Q: Which surface of the target, a bacterial 2Fe-2S ferredoxin-type protein, does this nanobody cover?

Target: MTMVTFISADGENRLEVDAPAGAVLLEVAQAAGQPLEGTCEGQMACSTCHVIVDAADFDRLPRASEDEEDMLDLAAAATRTSRLACQIILSEQLDALTVRIPGEFNNMQGM

Starting nanobody: QVQLVESGGGLVQAGGSLRLSCAASGFTSSNKYRHWYRQAPGKEREWVAAINPGGGLTHYADSVKGRFTISRDNAKNTVYLQMNSLKPEDTAVYYCNVYVFRGPYDYYDYWGQGTQVTVSA

A model of the two together, with the target as the first chain:
């Protein structure tokens, strides 16, 4: 089981969800009502599932593919620890994962 | 009642192919991710593949990438696993699965009874 914590863009709201190994982070986020979309539908052209991974967790994830990195270069508000939620599969060895939702859906970044 | 029924397993020689099916009933699966898992004798159940509701986004465990393909037919509530270039290490009972999340700390998982795949050397 992985405890996934979603933090809102302004940092004011936290939501914790238990998810089984094998779950896709985007699947978990959408089920938990988070404002993430998967508009790419398997094209790996999706920046709408962009999350900012907590620095402590980032190196515990498998490295992003070259295609994911290219899409992140186009994402608004991408950071060093940004990932695409549609590309993150929760492993059996991952006990916790904290991600922050970028701010556009949540009344614009920086509000 | 929610039911998941796997089929298509059997005995095959190494290098061969099998196609597994998982028919769902008792719920609308078209808005759910669908998963395949497997469990080899004496090992823990491991995740194999996932496919999103629209069918365009697929994920695979490293051990099966390039050899297995997950697909779905939403009109039939059925998900498939095409297994090519099979190895003895792929021998396992294969299960399909769907997760239904109801909120924080709570999900239901539904599993089929499994279908045996045996790959002989």
């Amino acid at each position: 089981m992985t405890m996934v914590t979603f933090i809102s863009a302004d940092g004011e709201n936290r939501l914790e969800v238990d998810a089984p190994a094998g779950a896709v982070l985007l699947e978990v986020a959408q089920a938990a009502g988070q404002p993430l979309e998967g508009t790419c539908e398997g094209q790996m052209a999706c920046s709408t599932c962009h999350v900012i991974v907590d620095a402590a967790d980032f190196d515990r994830l498998p490295r992003a593919s070259e295609d994911e990195e290219d899409m992140l270069d186009l994402a608004a508000a991408a950071t060093r620890t940004s990932r695409l939620a549609c590309q993150i599969i929760l492993s059996e060895q991952l006990d916790a994962l904290t991600v922050r939702i970028p701010g556009e859906f949540n009344n614009m970044q920086g509000m | 009642q929610v039911q998941l029924v796997e089929s298509g397993g059997g005995l095959v020689q190494a290098g061969g192919s099998l196609r597994l099916s998982c028919a769902a009933s008792g719920f609308t699966s078209s808005n759910k991710y669908r998963h395949w898992y497997r469990q080899a004798p004496g090992k823990e159940r491991e995740w194999v593949a996932a496919i999103n509701p629209g069918g365009g986004l697929t994920h695979y465990a490293d051990s099966v990438k390039g050899r297995f393909t997950i697909s779905r037919d939403n009109a039939k509530n059925t998900v498939y696993l095409q297994m090519n270039s099979l190895k003895p290490e792929d021998t396992a009972v294969y299960y399909c699965n769907v997760y239904v999340f109801r909120g924080p700390y709570d999900y239901y998982d539904y599993w089929g009874q499994g279908t045996q795949v045996t790959v002989s050397a």

A: It covers a strand around target L15, the P20–V24 loop, the E27–A31 helical stretch and a patch near C86 and I89. Much of this is nonpolar, with acidic side chains among it. Numbering is sequential along each chain, not by an antibody scheme. All structures and binding effects here are computed, not measured. Each candidate is compared with the parent, the best design so far.

Q: In the binder's CDR3, P104 touches target L15, Y105 hydrogen-bonds to target E16, and Y107 lies against target M1 and P20. Tell me whether P104R/Y105Q/Y107R gains or loses predicted affinity.

A: It loses predicted affinity, and no reliable pose emerges. Replacing three rings with flexible polar side chains probably sacrifices packing.

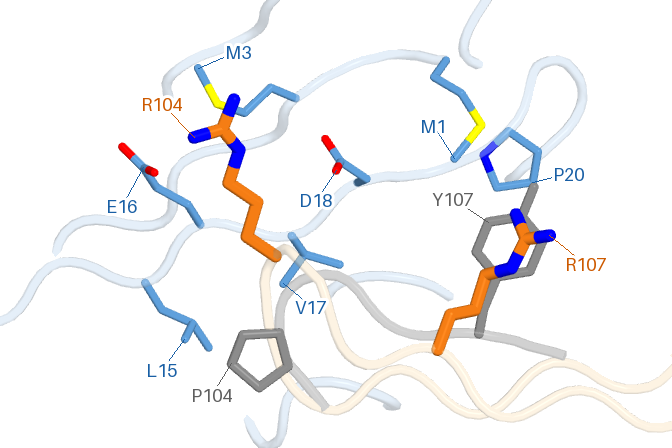
P104R and Y107R near target L15, E16 and P20, with old side chains gray, new ones orange and target residues blue. In every panel, a dashed line is a polar contact in that particular model; the text goes by what most predictions agree on, which may be fewer bonds.

Q: In CDR2, G54 has no steady contact and G56 grazes target E41. Describe the predicted change from G54I/G56S.

A: Predicted affinity falls, and the binder's placement becomes uncertain. Branched isoleucine may fit this loop poorly, though neither mutation is isolated.

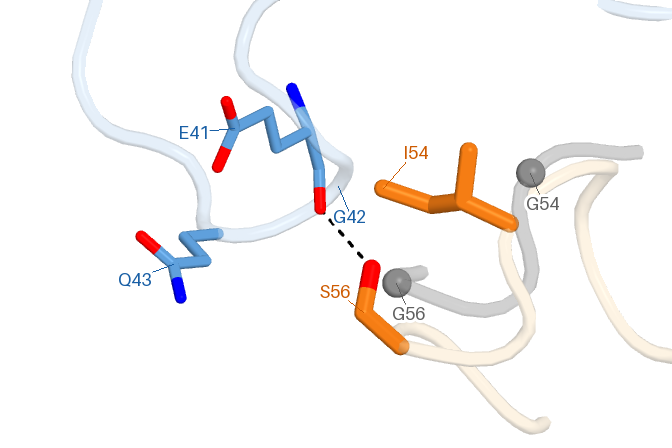
G54I and G56S near target E41, G42 and Q43.

Q: CDR3's Y99 rests on target P20, while D106 lacks a steady contact. Y99L/D106G: gain, loss or wash?

A: A predicted gain, making this the parent. L99 touches target P20 and A23, while G106 stays unengaged. The pose shifts: binder F101 reaches target V28, but binder H35 and Y37 lose their hydrogen bonds. Leucine may fit more snugly, or removing an acid may suit this acidic target.

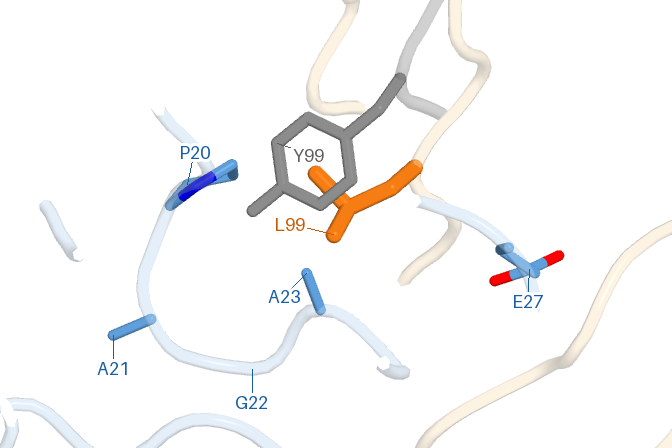
Y99L beside target P20, A23 and E27.

Q: CDR2's L57 touches target C86, Y107 touches target P20, and CDR3's D109 has no steady partner. Does L57E/Y107M/D109A do anything to binding?

A: Yes, it greatly strengthens predicted binding and becomes the parent. In a shifted pose, M107 nestles among target V17, A19, V28 and A31 and pairs backbones with target D18. E57 touches target G42 and C86 and pairs backbones with target E41. A109 has no steady contact, and binder H35 and Y37 regain their hydrogen bonds. Flexible methionine plausibly suits the nonpolar patch, but the mutations share the credit.

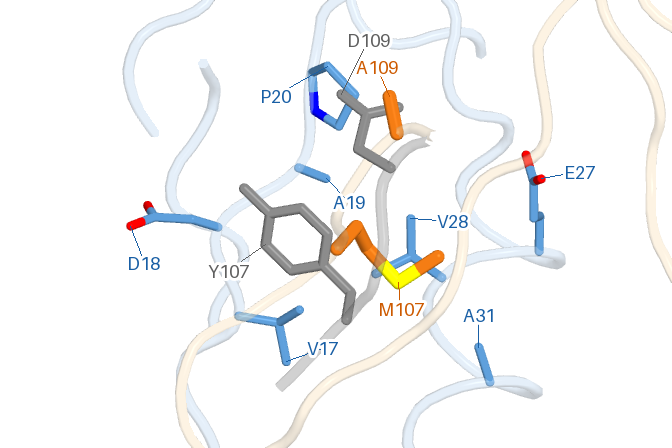
Y107M and D109A with target V17, A19, V28 and A31, the old binder superimposed on the new pose.

Q: CDR1's H35 hydrogen-bonds to target E27, CDR2's N52 does so to target E41, and G106 brushes target V17 and D18. Does H35I/N52H/G106L gain or lose affinity?

A: It loses heavily in the prediction, with no dependable pose. Isoleucine cannot replace histidine's hydrogen bond, which is one likely cost.

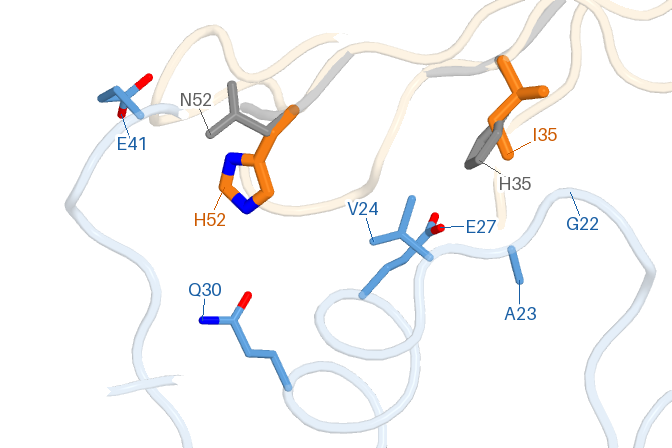
H35I and N52H near target E27 and E41, overlaid on the parent's pose.

Q: CDR1's Y33 lies on target V24 and E27, L99 on target P20, A23 and E27, and F101 on target V17, A31 and A32. Describe the effect of Y33E/L99F/F101Y.

A: Predicted affinity falls sharply, leaving the pose unresolved. E33 may repel target E27, and F99 may be too bulky.

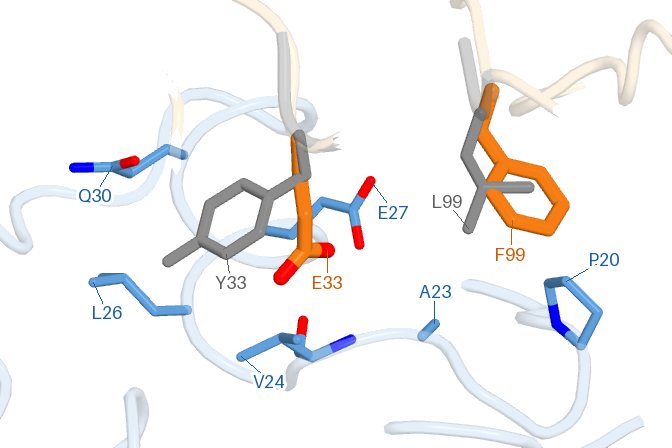
Y33E and L99F near target P20, V24 and E27, overlaid on the parent's pose.

Q: L99 and F101 hold those same contacts, and G106 skims target V17 and D18. Quick check on L99R/F101M/G106V: gain, loss or wash?

A: A large predicted loss, without a trustworthy pose. Despite nearby target E27, arginine may be ill suited to a partly nonpolar site.

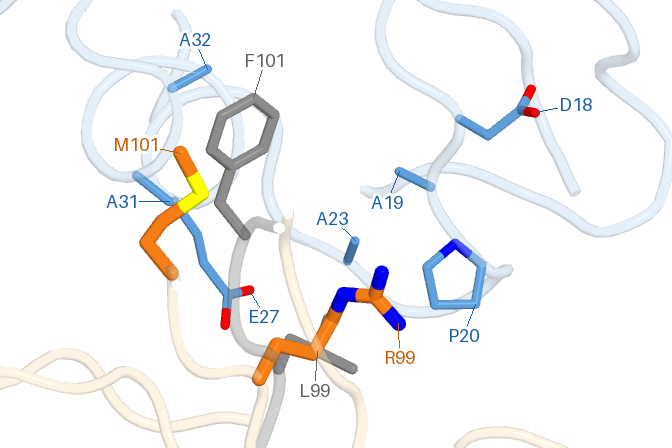
L99R and F101M near target P20, E27 and A31, overlaid on the parent's pose.

Q: Y33 covers target V24 and E27, while E57 meets target E41, G42 and C86. Does Y33P/E57H affect binding at all?

A: Yes, predicted binding is much weaker, and the docking is uncertain. Proline removes the aromatic surface and may distort CDR1.

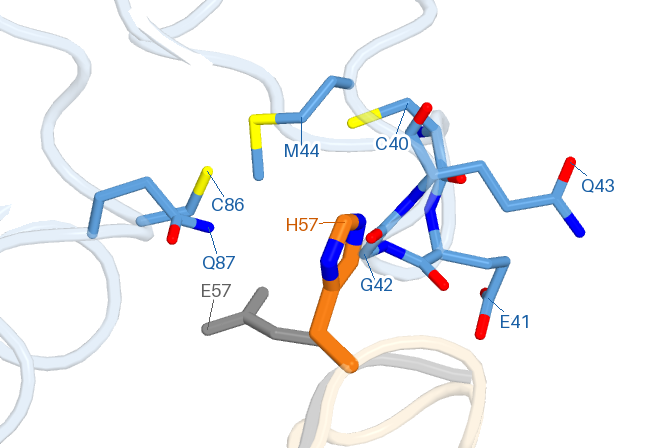
E57H near target E41, G42 and C86, overlaid on the parent's pose.

Q: F101 sits against target V17, A31 and A32, and P104 now has no steady contact. Tell me whether F101Y/P104F gains or loses affinity.

A: It gains predicted affinity and is the new parent. Y101 keeps the same partners and F104 finds no steady one, so contacts don't explain the gain. F101Y also appeared in an earlier large loss, suggesting its companions were responsible there.

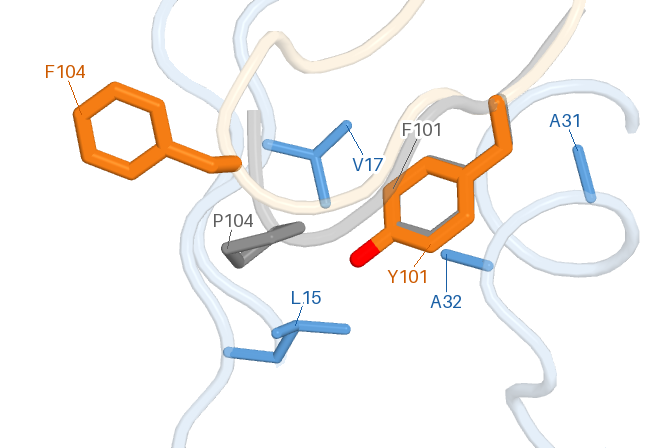
F101Y and P104F with target L15, V17, A31 and A32.

Q: Y33 and E57 are placed as before, and CDR2's H59 touches target I89 and hydrogen-bonds to the target's C86 backbone. Describe the change from Y33F/E57D/H59S.

A: Predicted affinity drops steeply. F33 adds contact with target L26, but S59 loses the bond to C86, and binder residues 56 and 57 lose theirs to target E41. Shorter side chains probably leave CDR2 poorly seated.

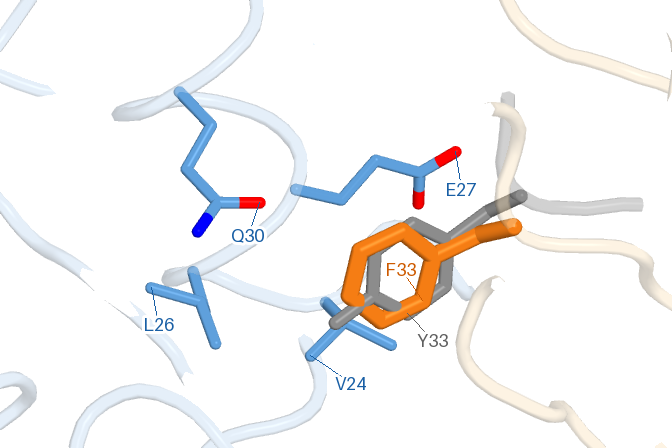
Y33F beside target V24, L26 and E27.

Q: L99 contacts target P20, A23 and E27, and Y101 contacts target V17, A31 and A32. L99G/Y101L: gain, loss or wash?

A: A major predicted loss. G99 only grazes target E27, both L101 and binder M107 lose target V17, and CDR2's backbone bonds to target E41 disappear. The smaller residues probably underfill the interface.

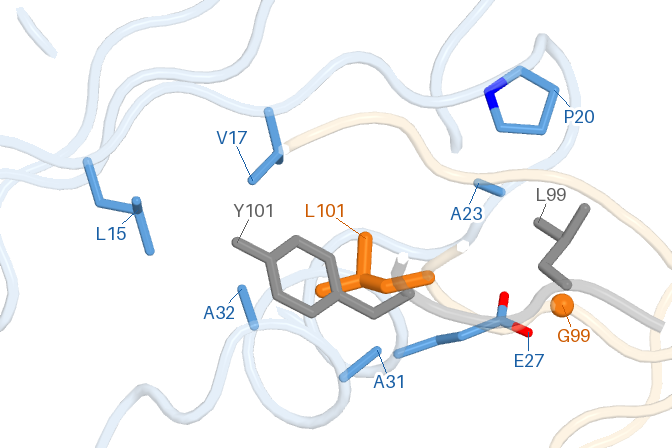
L99G and Y101L with target V17, P20, E27 and A31.

Q: With Y101 on that same patch and G106 brushing target V17 and D18, does Y101S/G106S do anything?

A: Yes, it greatly weakens predicted binding. S101 keeps only target A31, S106 adds nothing, and binder M107 loses target V17 and A31, although binder Y105 gains contacts. The ring at 101 may help support its methionine neighbour.

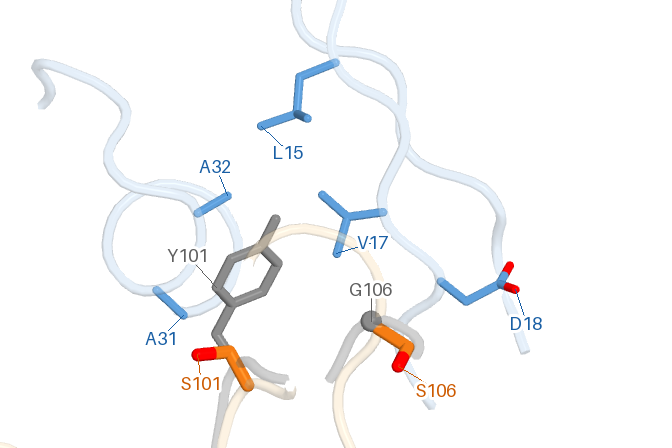
Y101S and G106S with target V17, D18 and A31.

Q: H59 meets target C86 and I89, and G106 lightly touches target V17 and D18. Does H59Y/G106R gain or lose affinity?

A: It loses predicted affinity. Y59 keeps histidine's contacts and adds target V24, and R106 forms a salt bridge with target D18. Yet binder G56 and E57 lose their backbone bonds to target E41, which may outweigh the additions.

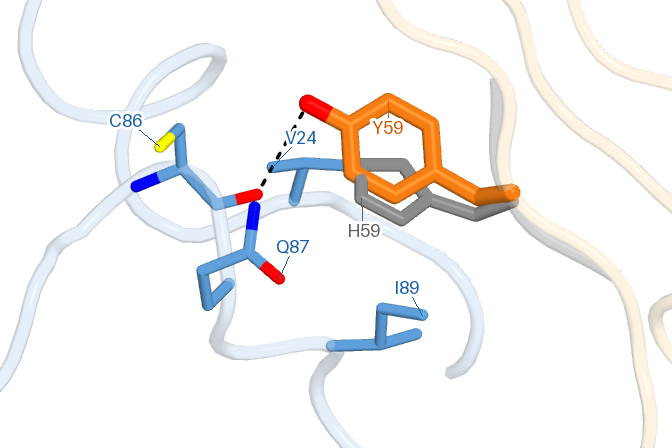
H59Y beside target V24, C86 and I89.

Q: E57 lies along target E41 and G42, H59 by target C86 and I89, and L99 against target P20, A23 and E27. Describe the effect of E57W/H59Y/L99K.

A: Predicted affinity plunges, and no credible pose remains. Tryptophan may crowd the target loop, while lysine puts charge where leucine packed.

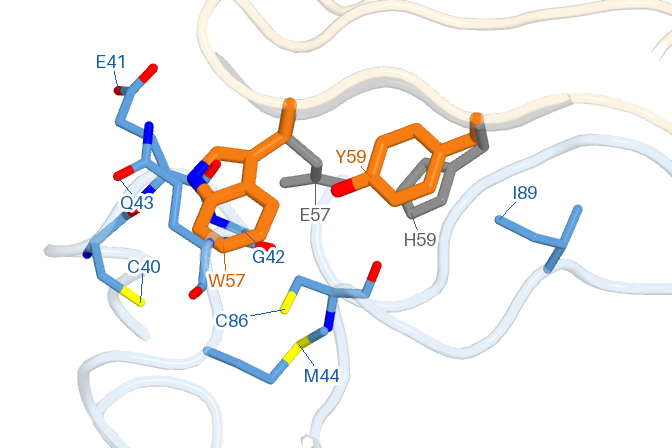
E57W and H59Y near target E41, C86 and I89, overlaid on the parent's pose.

Q: N52 hydrogen-bonds to target E41, and M107 sits among target V17, A19, V28 and A31. N52Y/M107K: gain, loss or wash?

A: A severe predicted loss, with no settled pose. Burying lysine's charge among nonpolar residues is probably costly, and tyrosine may not reproduce asparagine's bond.

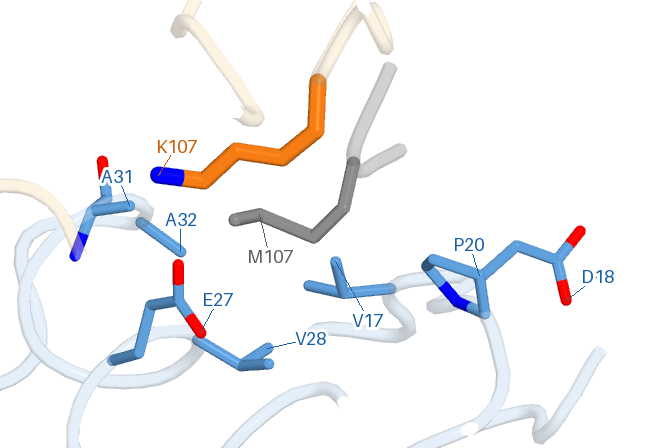
M107K near target V17, V28 and A31, overlaid on the parent's pose.

Q: G54 grazes target E41, and G56 bonds to it through the backbone. Does G54S/G56K change binding at all?

A: Not really; predicted binding is about the same, so the parent stays. S54 hydrogen-bonds to target E41, and K56 rests on it while its backbone bonds to target Q43. Binder E57 loses target C86, so the changes may cancel.

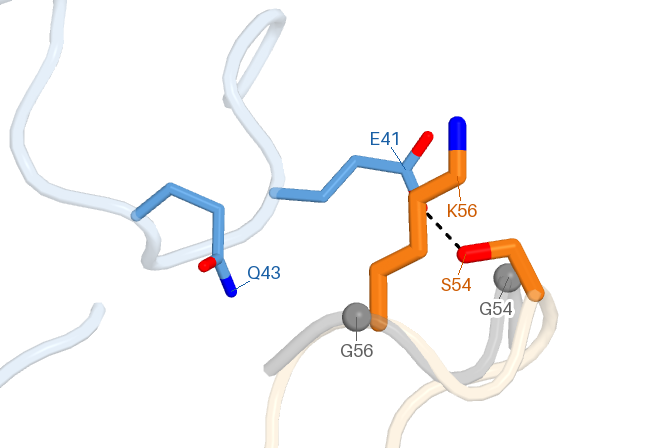
G54S and G56K beside target E41 and Q43.

Q: G54 skims target E41, and L99 covers target P20, A23 and E27. Tell me whether G54I/L99P gains or loses affinity.

A: It loses a great deal of predicted affinity, and the pose is unreliable. Proline may disrupt the start of CDR3, and G54I also featured in an earlier loss.

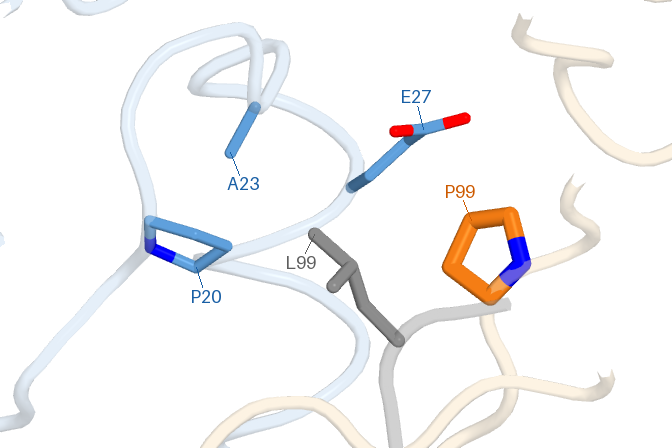
L99P near target P20, A23 and E27.

Q: Which design is best overall?

A: The one carrying L57E/Y99L/F101Y/P104F/D106G/Y107M/D109A. It has a confidently modelled interface and is predicted to bind far better than the start.

Final nanobody: QVQLVESGGGLVQAGGSLRLSCAASGFTSSNKYRHWYRQAPGKEREWVAAINPGGGETHYADSVKGRFTISRDNAKNTVYLQMNSLKPEDTAVYYCNVLVYRGFYGMYAYWGQGTQVTVSA

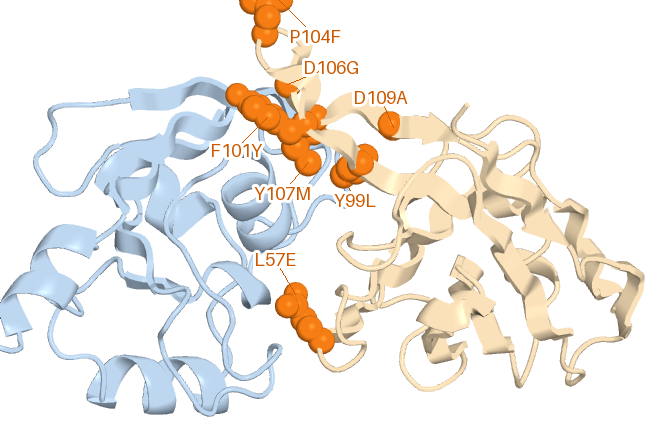
The final complex, with the target pale blue, the binder pale orange and side chains that differ from the start as orange spheres.

Q: What does this target want from a binder?

A: Every candidate combines mutations, so individual preferences are inferred. The predictions favor nonpolar packing from CDR3: leucine at 99 against target P20 and A23, an aromatic ring at 101 over target V17, A31 and A32, and methionine at 107 on the adjoining patch.

They also favor keeping binder Y33 on target V24 and E27, with binder H35 hydrogen-bonding to that glutamate. In CDR2, N52 and the backbones of G56 and E57 hold target E41, while H59 bonds to target C86. Framework Y37 and W47 support the interface at target A21, G22 and I89.

Small or polar residues seem tolerated at binder 54 and 56. The predictions argue against isoleucine at 54, charge at 99 or 107, proline at 33 or 99, shrinking 101, and new contacts that cost CDR2 its hold on target E41.